Side-chain replacements in a minibinder modelled against Slr2117

The target is Slr2117, a protein from an unclassified Synechocystis, and the sequence used here may represent a single domain of it. The site under study combines the edge of a β-strand, a neighbouring helix and several loops. Every structure and outcome described below comes from computational prediction, and none from experiment.

The target sequence is: MLITKQLFLSIKSKVKFYLWYLKYALKLASFKNIHQGEDCFIIGNGPSLNKMDLAKLNQYYTFGLNKIYLIFERVDLSLSYYVTVNRLVIEQCQNEIQNFRCPCFLEFTKSKDIIPFKENIYRLATTGRPYMFQTDITQKICEGNTVTYVAMQLAYYMGFKRVFLIGVDHNFKYSGNPNES

The starting design, a minibinder of 64 residues, is: MRKLKLKKVDNEEYIVFEIIDEDDDGKVVGRIEIDKDGNIVIEFSDFSEEEVKDLYNKNFDLLT

Folding the sequences together gives this model.
Amino acid sequence: MLITKQLFLSIKSKVKFYLWYLKYALKLASFKNIHQGEDCFIIGNGPSLNKMDLAKLNQYYTFGLNKIYLIFERVDLSLSYYVTVNRLVIEQCQNEIQNFRCPCFLEFTKSKDIIPFKENIYRLATTGRPYMFQTDITQKICEGNTVTYVAMQLAYYMGFKRVFLIGVDHNFKYSGNPNES
Amino acid sequence: MRKLKLKKVDNEEYIVFEIIDEDDDGKVVGRIEIDKDGNIVIEFSDFSEEEVKDLYNKNFDLLT
Repeated sequence: MLITKQLFLSIKSKVKFYLWYLKYALKLASFKNIHQGEDCFIIGNGPSLNKMDLAKLNQYYTFGLNKIYLIFERVDLSLSYYVTVNRLVIEQCQNEIQNFRCPCFLEFTKSKDIIPFKENIYRLATTGRPYMFQTDITQKICEGNTVTYVAMQLAYYMGFKRVFLIGVDHNFKYSGNPNES
Repeated sequence: MRKLKLKKVDNEEYIVFEIIDEDDDGKVVGRIEIDKDGNIVIEFSDFSEEEVKDLYNKNFDLLT
């Protein structure tokens, strides 16, 4: 009798998800539709930000990503939310992450041994595959190719009606066919 | 739910995708606009949960 390694790892993965769900999903659920009908900005770190008066964003709800705190030396900006799901960012920026007073959304397995518990720290379950847009952040969120996609899924769950993505270094000109993913 | 798709529209300064309802003769029900600096506006309002999932699942590569 042999239990395949794949079956054993599948069972282990399901148990790990269930334990995460019991501990963290209710805390995440408190964000559902709290911004119903409102607008927000998701702020990347791209050079196009240099063309913008970012201090005016303090009038709006904002998501800051990854190393956004680097602009604080030149810009007086107070974020509504912070997001990172990248291990290297979490490791390198752990002190700066702990200085945020706003809610911080961190990937659970990458952050749990680096960023200690605080009331403003929220632990996301994520997956790389399959590619999907998750509408319920108490389930696994798709990481996508950029943390921007994670922030879009958070913004949807919070009830934001319109999302402005700025400082995202995309070249969408002449790229991609719609409806083909 | 409605069958929503993106339709690229000619615009010299922006990339514009109309969100169209294929079941209502291609009626425009929303937009995704991408300016010359790569800034994007995404709308979630007026779409059901299933419509949002379907639209953004099949357009994953444009949005990430």

In the starting model, the binder's fourth strand and the loop after it pair with the backbone of target Lys161, Val163 and Leu165. The binder's helix lies across target Phe133, Tyr149 and Tyr156, while its first three strands meet the target segment containing Phe172 and Pro178. Each trial applies several replacements to the best design so far, the incumbent, and is judged against it. Replacements always refer to binder residues.

Trial 1 makes Phe17→Ile + Asp37→Asn + Gly38→Pro + Phe60→Leu. Phe17, in the second strand, touches target Pro178; Asp37, in a loop, forms a salt bridge with target Lys51; and Gly38 grazes target Leu165 and His170 at the start of the fourth strand. Helical Phe60 rests against target Tyr131, Cys142, Gly144 and Tyr149. The result is a large predicted loss, with no reliable placement of the binder. Removing aromatic surface, neutralising a salt bridge and constraining the backbone with proline could each contribute.

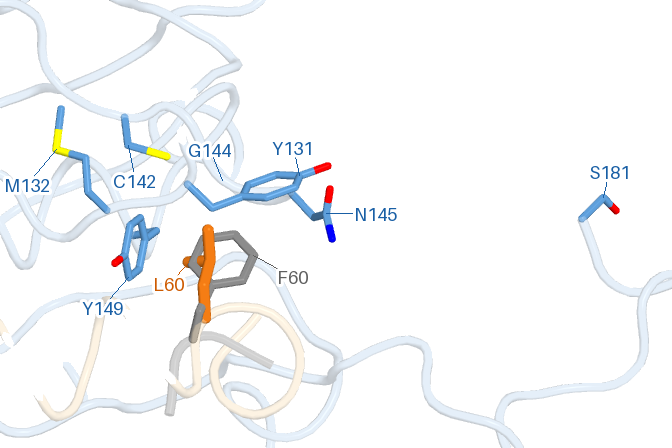
Phe60→Leu beside target Tyr131, Gly144 and Tyr149, with the old side chain in gray, the new one in orange and target residues in blue. Throughout, dashed lines are the polar contacts of just the one model drawn; the text goes by what most predictions agree on, which may be fewer bonds.

Trial 2 combines Ile42→Lys + Glu43→Phe + Glu49→Gln + Leu62→Lys. On the pairing strand, Ile42 touches target Met152 and Glu43 lies against target Arg162. In the helix, Glu49 hydrogen-bonds to target Thr135, and Leu62 meets target Gly176 and Pro178. A large loss is predicted, and the docking becomes uncertain. The lysines are plausible culprits, since both bring charge to nonpolar contacts.

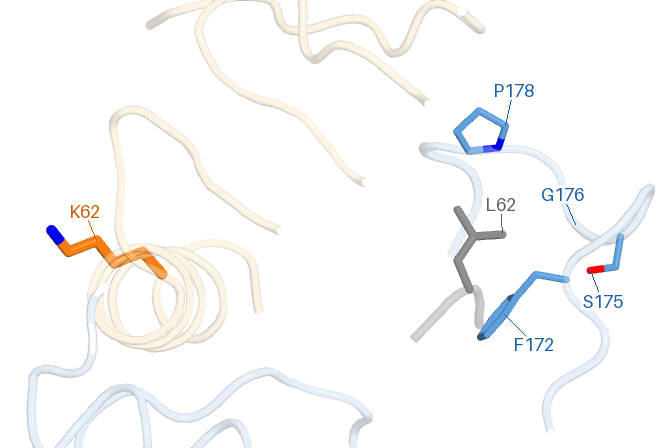
Leu62→Lys near target Phe172, Gly176 and Pro178, with the variant superimposed on the incumbent's pose.

Trial 3 tests Ile40→Val + Thr64→His. Ile40 pairs with the backbone of target Leu165 and touches both that residue and target Phe172. The C-terminal Thr64 hydrogen-bonds to target Asn145 and leans on target Tyr149. This pair brings a large predicted loss. Val40 retains Leu165 but no longer reaches Phe172, and His64 retains Tyr149 without the hydrogen bond. Binder Lys58 also loses backbone pairing with target Glu180 and Ser181. New contacts with target Tyr174 apparently do not offset this loosening.

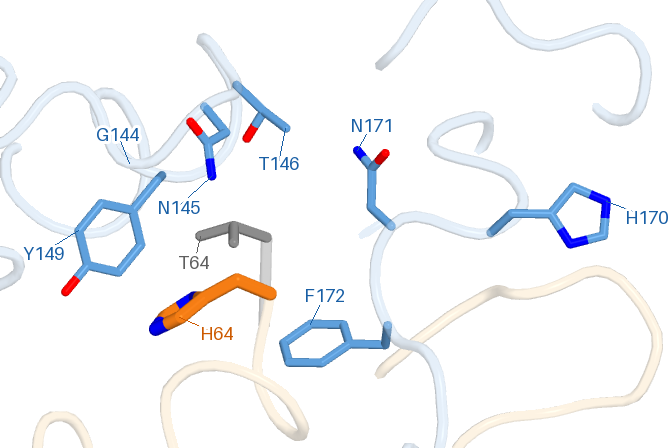
Thr64→His among target Asn145, Thr146 and Tyr149.

Trial 4 introduces Leu6→Phe + Val52→Leu. Leu6, in the first strand, touches target Pro178 and makes a backbone hydrogen bond to target Asn179, while helical Val52 sits against target Phe133 and Tyr156. The predicted loss is large, and no dependable complex emerges. Both replacements keep the hydrophobic character but add volume, which suggests that at least one site has little spare room.

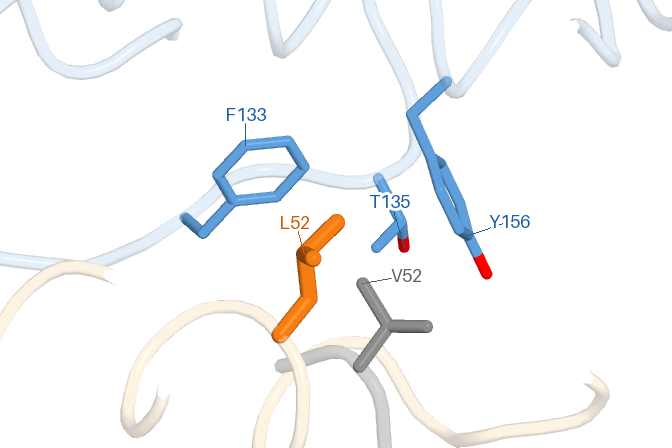
Val52→Leu next to target Phe133, Thr135 and Tyr156.

Trial 5 consists of Leu6→Ile + Asn57→Glu. Leu6 again starts beside target Pro178 and Asn179; Asn57, in the helix, touches target Met132 and hydrogen-bonds to the backbone of target Phe133. The prediction is essentially unchanged, so the incumbent stays. Glu57 preserves those interactions and adds packing against Phe133, whereas Ile6 has no persistent target contact and binder Lys58 loses its bonds to target Glu180 and Ser181. Either the effects cancel or these contacts matter little.

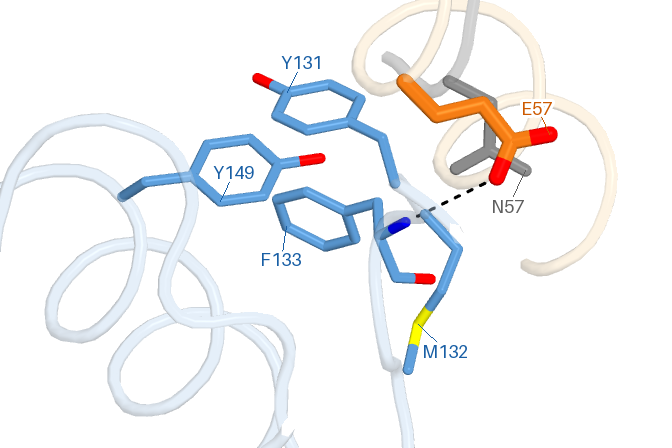
Asn57→Glu beside target Met132 and Phe133.

Trial 6 alters the pairing strand with Ile40→Leu + Glu43→Asn. Ile40 touches target Leu165 and Phe172, and Glu43 lies along target Arg162. The variant suffers a large predicted loss. Leu40 keeps only Leu165, Asn43 stays beside Arg162 without a complementary charge, and binder Ser45 loses its backbone bond to target Lys161. Leucine and asparagine both favor strands less than the residues they replace, so the pairing may be less secure.

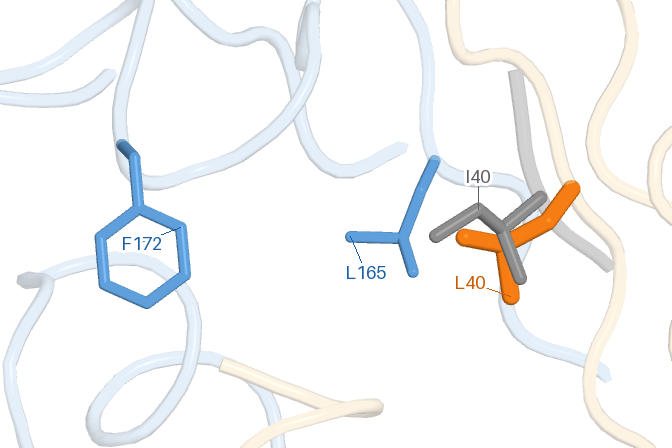
Ile40→Leu with target Leu165 and Phe172.

Trial 7 applies Phe44→Tyr + Phe60→Leu. Phe44, just past the pairing strand, contacts target Phe133, Tyr156, Lys161 and Val163, and Phe60 spans the target patch around Tyr131 and Tyr149. Here the outcome is a clear predicted loss. Tyr44 keeps its backbone bond but ceases to pack against Phe133 and Lys161, while Leu60 reaches only Tyr131. The added hydroxyl may fit poorly in a largely nonpolar recess, and leucine probably cannot cover what the ring did.

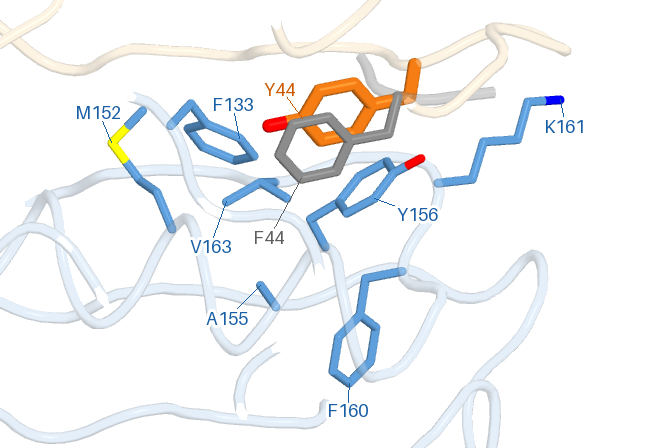
Phe44→Tyr amid target Phe133, Tyr156, Lys161 and Val163.

Trial 8 makes Lys5→Phe + Lys8→Arg + Glu49→Arg + Leu63→Tyr. In the first strand, Lys5 touches target Asn179 and Lys8 has no lasting partner. Glu49 bonds to target Thr135, and helical Leu63 brushes target Tyr149, Met152 and Phe172. A large predicted loss follows, leaving the binder without a well-defined position. Charge reversal at 49 or extra bulk at 63 might be responsible, but no contacts are available to decide.

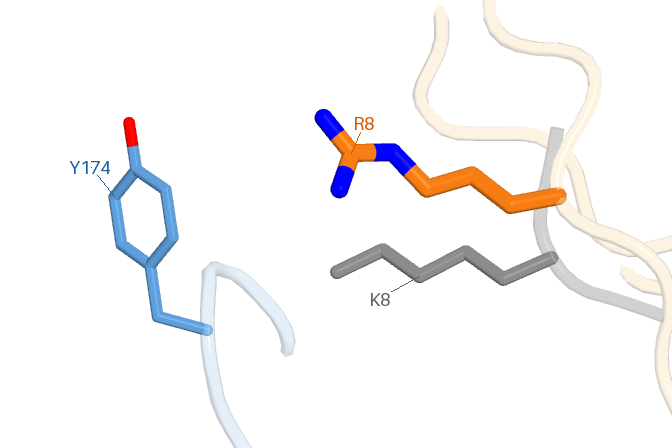
Lys8→Arg near target Tyr174, with the variant overlaid on the incumbent's pose.

Trial 9 pairs Ile42→Met + Phe60→Ala. Ile42 touches target Met152 and bonds to the backbone of target Val163; Phe60 covers the target surface from Tyr131 to Tyr149. Together they produce a large predicted loss. Met42 keeps its contacts and adds target Leu165, but Ala60 only skims Tyr131, and binder Lys58 and Asp61 lose their bonds to target Ser181. The missing ring is the likelier cause, although it is not tested alone.

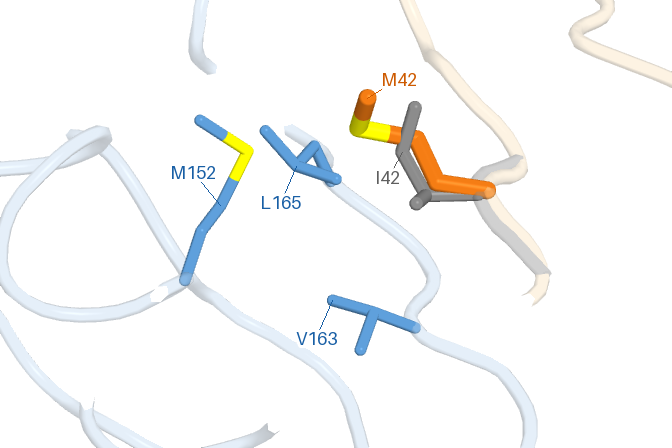
Ile42→Met alongside target Met152, Val163 and Leu165.

Trial 10 examines Ser45→Tyr + Phe60→Val. Ser45, in the loop before the helix, touches target Lys161 and pairs with its backbone, while Phe60 lies on target Tyr131, Cys142, Gly144 and Tyr149. Again the predicted loss is large, with no trustworthy binding mode. Valine is small and poorly suited to helices, and tyrosine may crowd the loop.

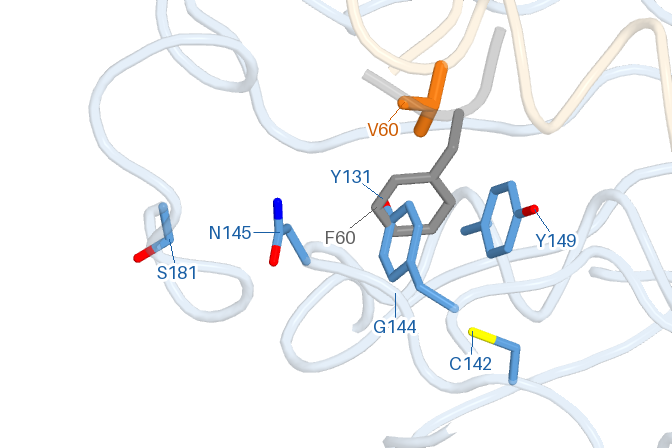
Phe60→Val facing target Tyr131, Cys142, Gly144 and Tyr149.

Trial 11 introduces Tyr14→Leu + Tyr56→Phe. Tyr14 occupies a loop with no regular target contact, and helical Tyr56 rests on target Phe133. The pair yields a clear predicted gain and becomes the incumbent. Leu14 remains off the interface and Phe56 still meets Phe133, while the hydrogen bonds from binder Ser45 and Glu49 to the target disappear. The contacts do not explain the gain. Removing a hydroxyl from nonpolar surroundings may help, as might an effect of Leu14 on the binder's fold.

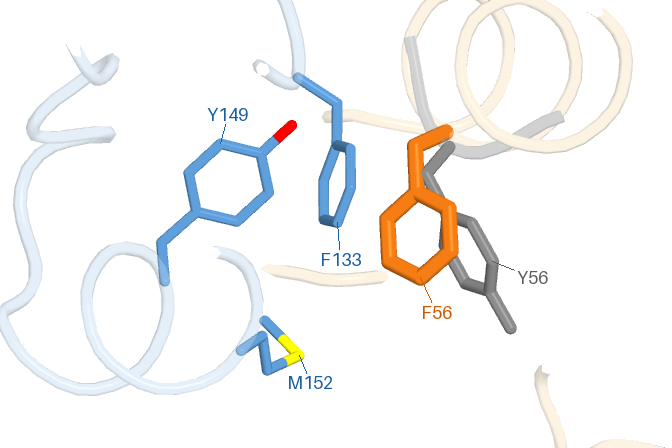
Tyr56→Phe near target Phe133, Tyr149 and Met152.

Trial 12 changes the helix through Glu49→Asp + Lys53→Ala. In the current incumbent, Glu49 touches target Thr135 and Tyr156, and Lys53 touches Thr135. A clear gain is predicted, and both replacements are carried forward. Asp49 keeps both contacts and adds a hydrogen bond to Tyr156, Ala53 makes only glancing contact, and binder Phe56 now reaches target Met152. The shorter side chains may let the helix settle closer while placing the carboxylate near the tyrosine hydroxyl.

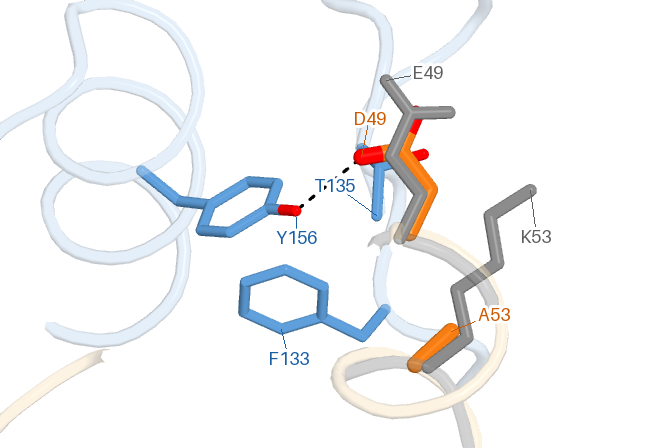
Glu49→Asp + Lys53→Ala opposite target Phe133, Thr135 and Tyr156.

Trial 13 combines Val41→Leu + Phe44→Ile + Ser45→Gly + Thr64→Ile. Val41, on the pairing strand, touches target Phe164. Phe44 now contacts target Tyr156 and Val163, Ser45 has no stable partner, and Thr64 touches target Thr146 and Tyr149. This set gives a clear predicted gain and is adopted whole. Leu41 stays on Phe164, Ile44 packs against Tyr156 and target Lys161 with its backbone bond intact, and Gly45 remains free of the target. Ile64 meets Tyr149 and target Met152. Better nonpolar packing at the terminus and a more pliable loop are both plausible, but neither is isolated.

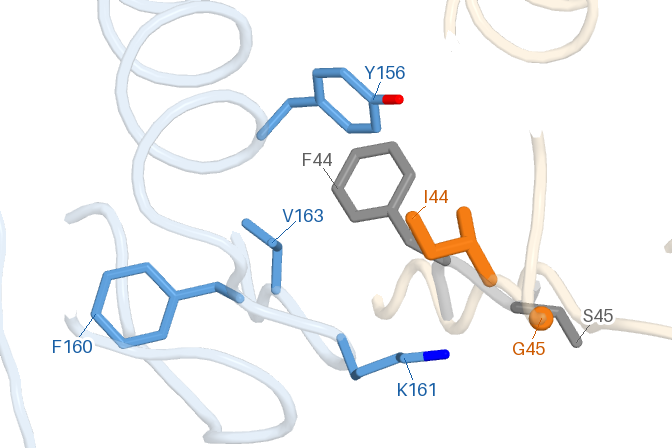
Phe44→Ile + Ser45→Gly beside target Tyr156, Lys161 and Val163.

Trial 14 applies Gly38→Phe + Ile40→Trp + Glu43→Trp + Phe60→Thr. Gly38 lightly contacts target Leu165 and the loop from Val168 to His170. Ile40 now touches target Leu165 and His170, Glu43 touches target Arg162, and Phe60 covers target Tyr131, Gly144 and Tyr149. The balance is a clear predicted loss. The new rings all find target partners: Phe38 meets Asn171 and Tyr174, Trp40 meets Leu165 and Phe172, and Trp43 meets Lys161 and Arg162. However, Thr60 exchanges the aromatic packing for hydrogen bonding to target Ser181, and binder Ile15, Ile42 and Leu62 each lose packing. Added bulk seems to displace existing contacts without making up for Phe60.

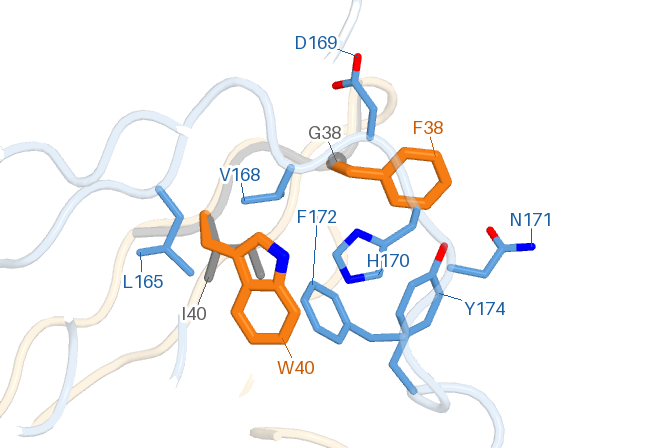
Ile40→Trp + Gly38→Phe near target Leu165, Asn171, Phe172 and Tyr174.

Trial 15 tests Ile15→Val + Phe17→Ile + Val52→Glu + Phe60→Ile. Ile15 and Phe17, in the second strand, both touch target Phe172, and Phe17 also touches target Pro178. Val52 lies against target Phe133 and Tyr156, and Phe60 against the target patch around Tyr149. The model predicts a large loss and cannot place the binder with confidence. Shrinking hydrophobic side chains while putting a charge between aromatic rings probably undermines several regions at once.

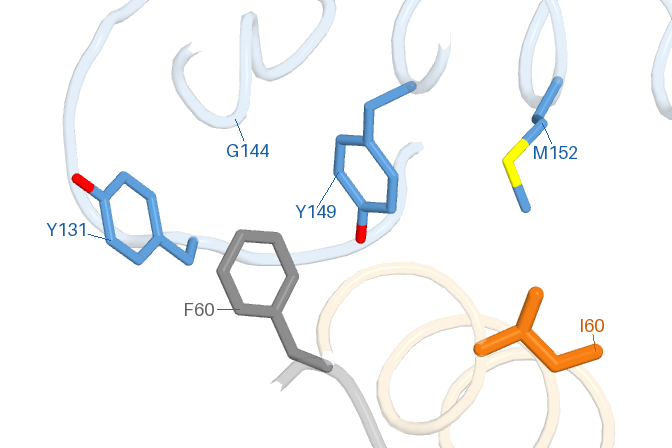
Phe60→Ile by target Tyr131, Gly144 and Tyr149, with the variant superimposed on the incumbent's pose.

The best design overall is that of trial 13, which carries Tyr14→Leu + Val41→Leu + Phe44→Ile + Ser45→Gly + Glu49→Asp + Lys53→Ala + Tyr56→Phe + Thr64→Ile. It represents a large predicted gain over the start, and its interface is modelled with confidence.

Its sequence is: MRKLKLKKVDNEELIVFEIIDEDDDGKVVGRIEIDKDGNILIEIGDFSDEEVADLFNKNFDLLI

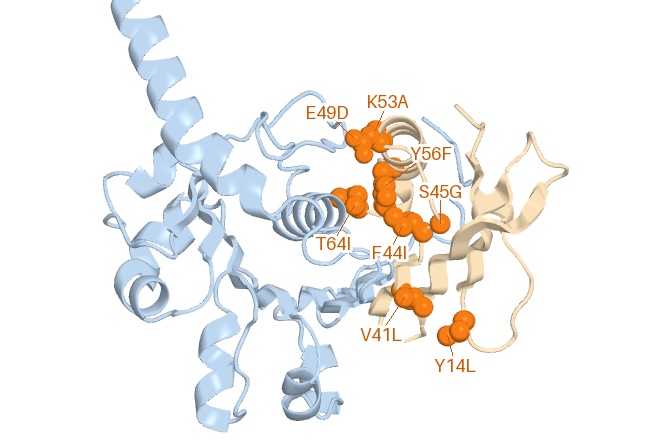
The complete final complex, with the target in pale blue, the binder in pale orange and side chains that differ from the start as orange spheres.

For this target, the predictions favor a binder whose positions 40, 42 and 44 pair with the backbone of target Leu165, Val163 and Lys161, with isoleucine at each, and whose Leu41 covers target Phe164. The helix is best served by compact Val52 and aromatic Phe56 against target Phe133, and by Phe60 across target Tyr131, Gly144 and Tyr149. Every variant lacking Phe60 is a predicted loss, though each also carries other replacements. Binder Ile15, Phe17 and Leu62 provide nonpolar cover for target Phe172 and Pro178, and Ile64 does the same for target Tyr149 and Met152. Polar groups fare best with defined partners, as with binder Asp49 and target Tyr156 or binder Asp37 and target Lys51. With the caution that no replacement is tested singly, the predictions argue against charges at nonpolar positions 42, 52 and 62, smaller side chains at 17 and 60, and large rings crowded onto the pairing strand.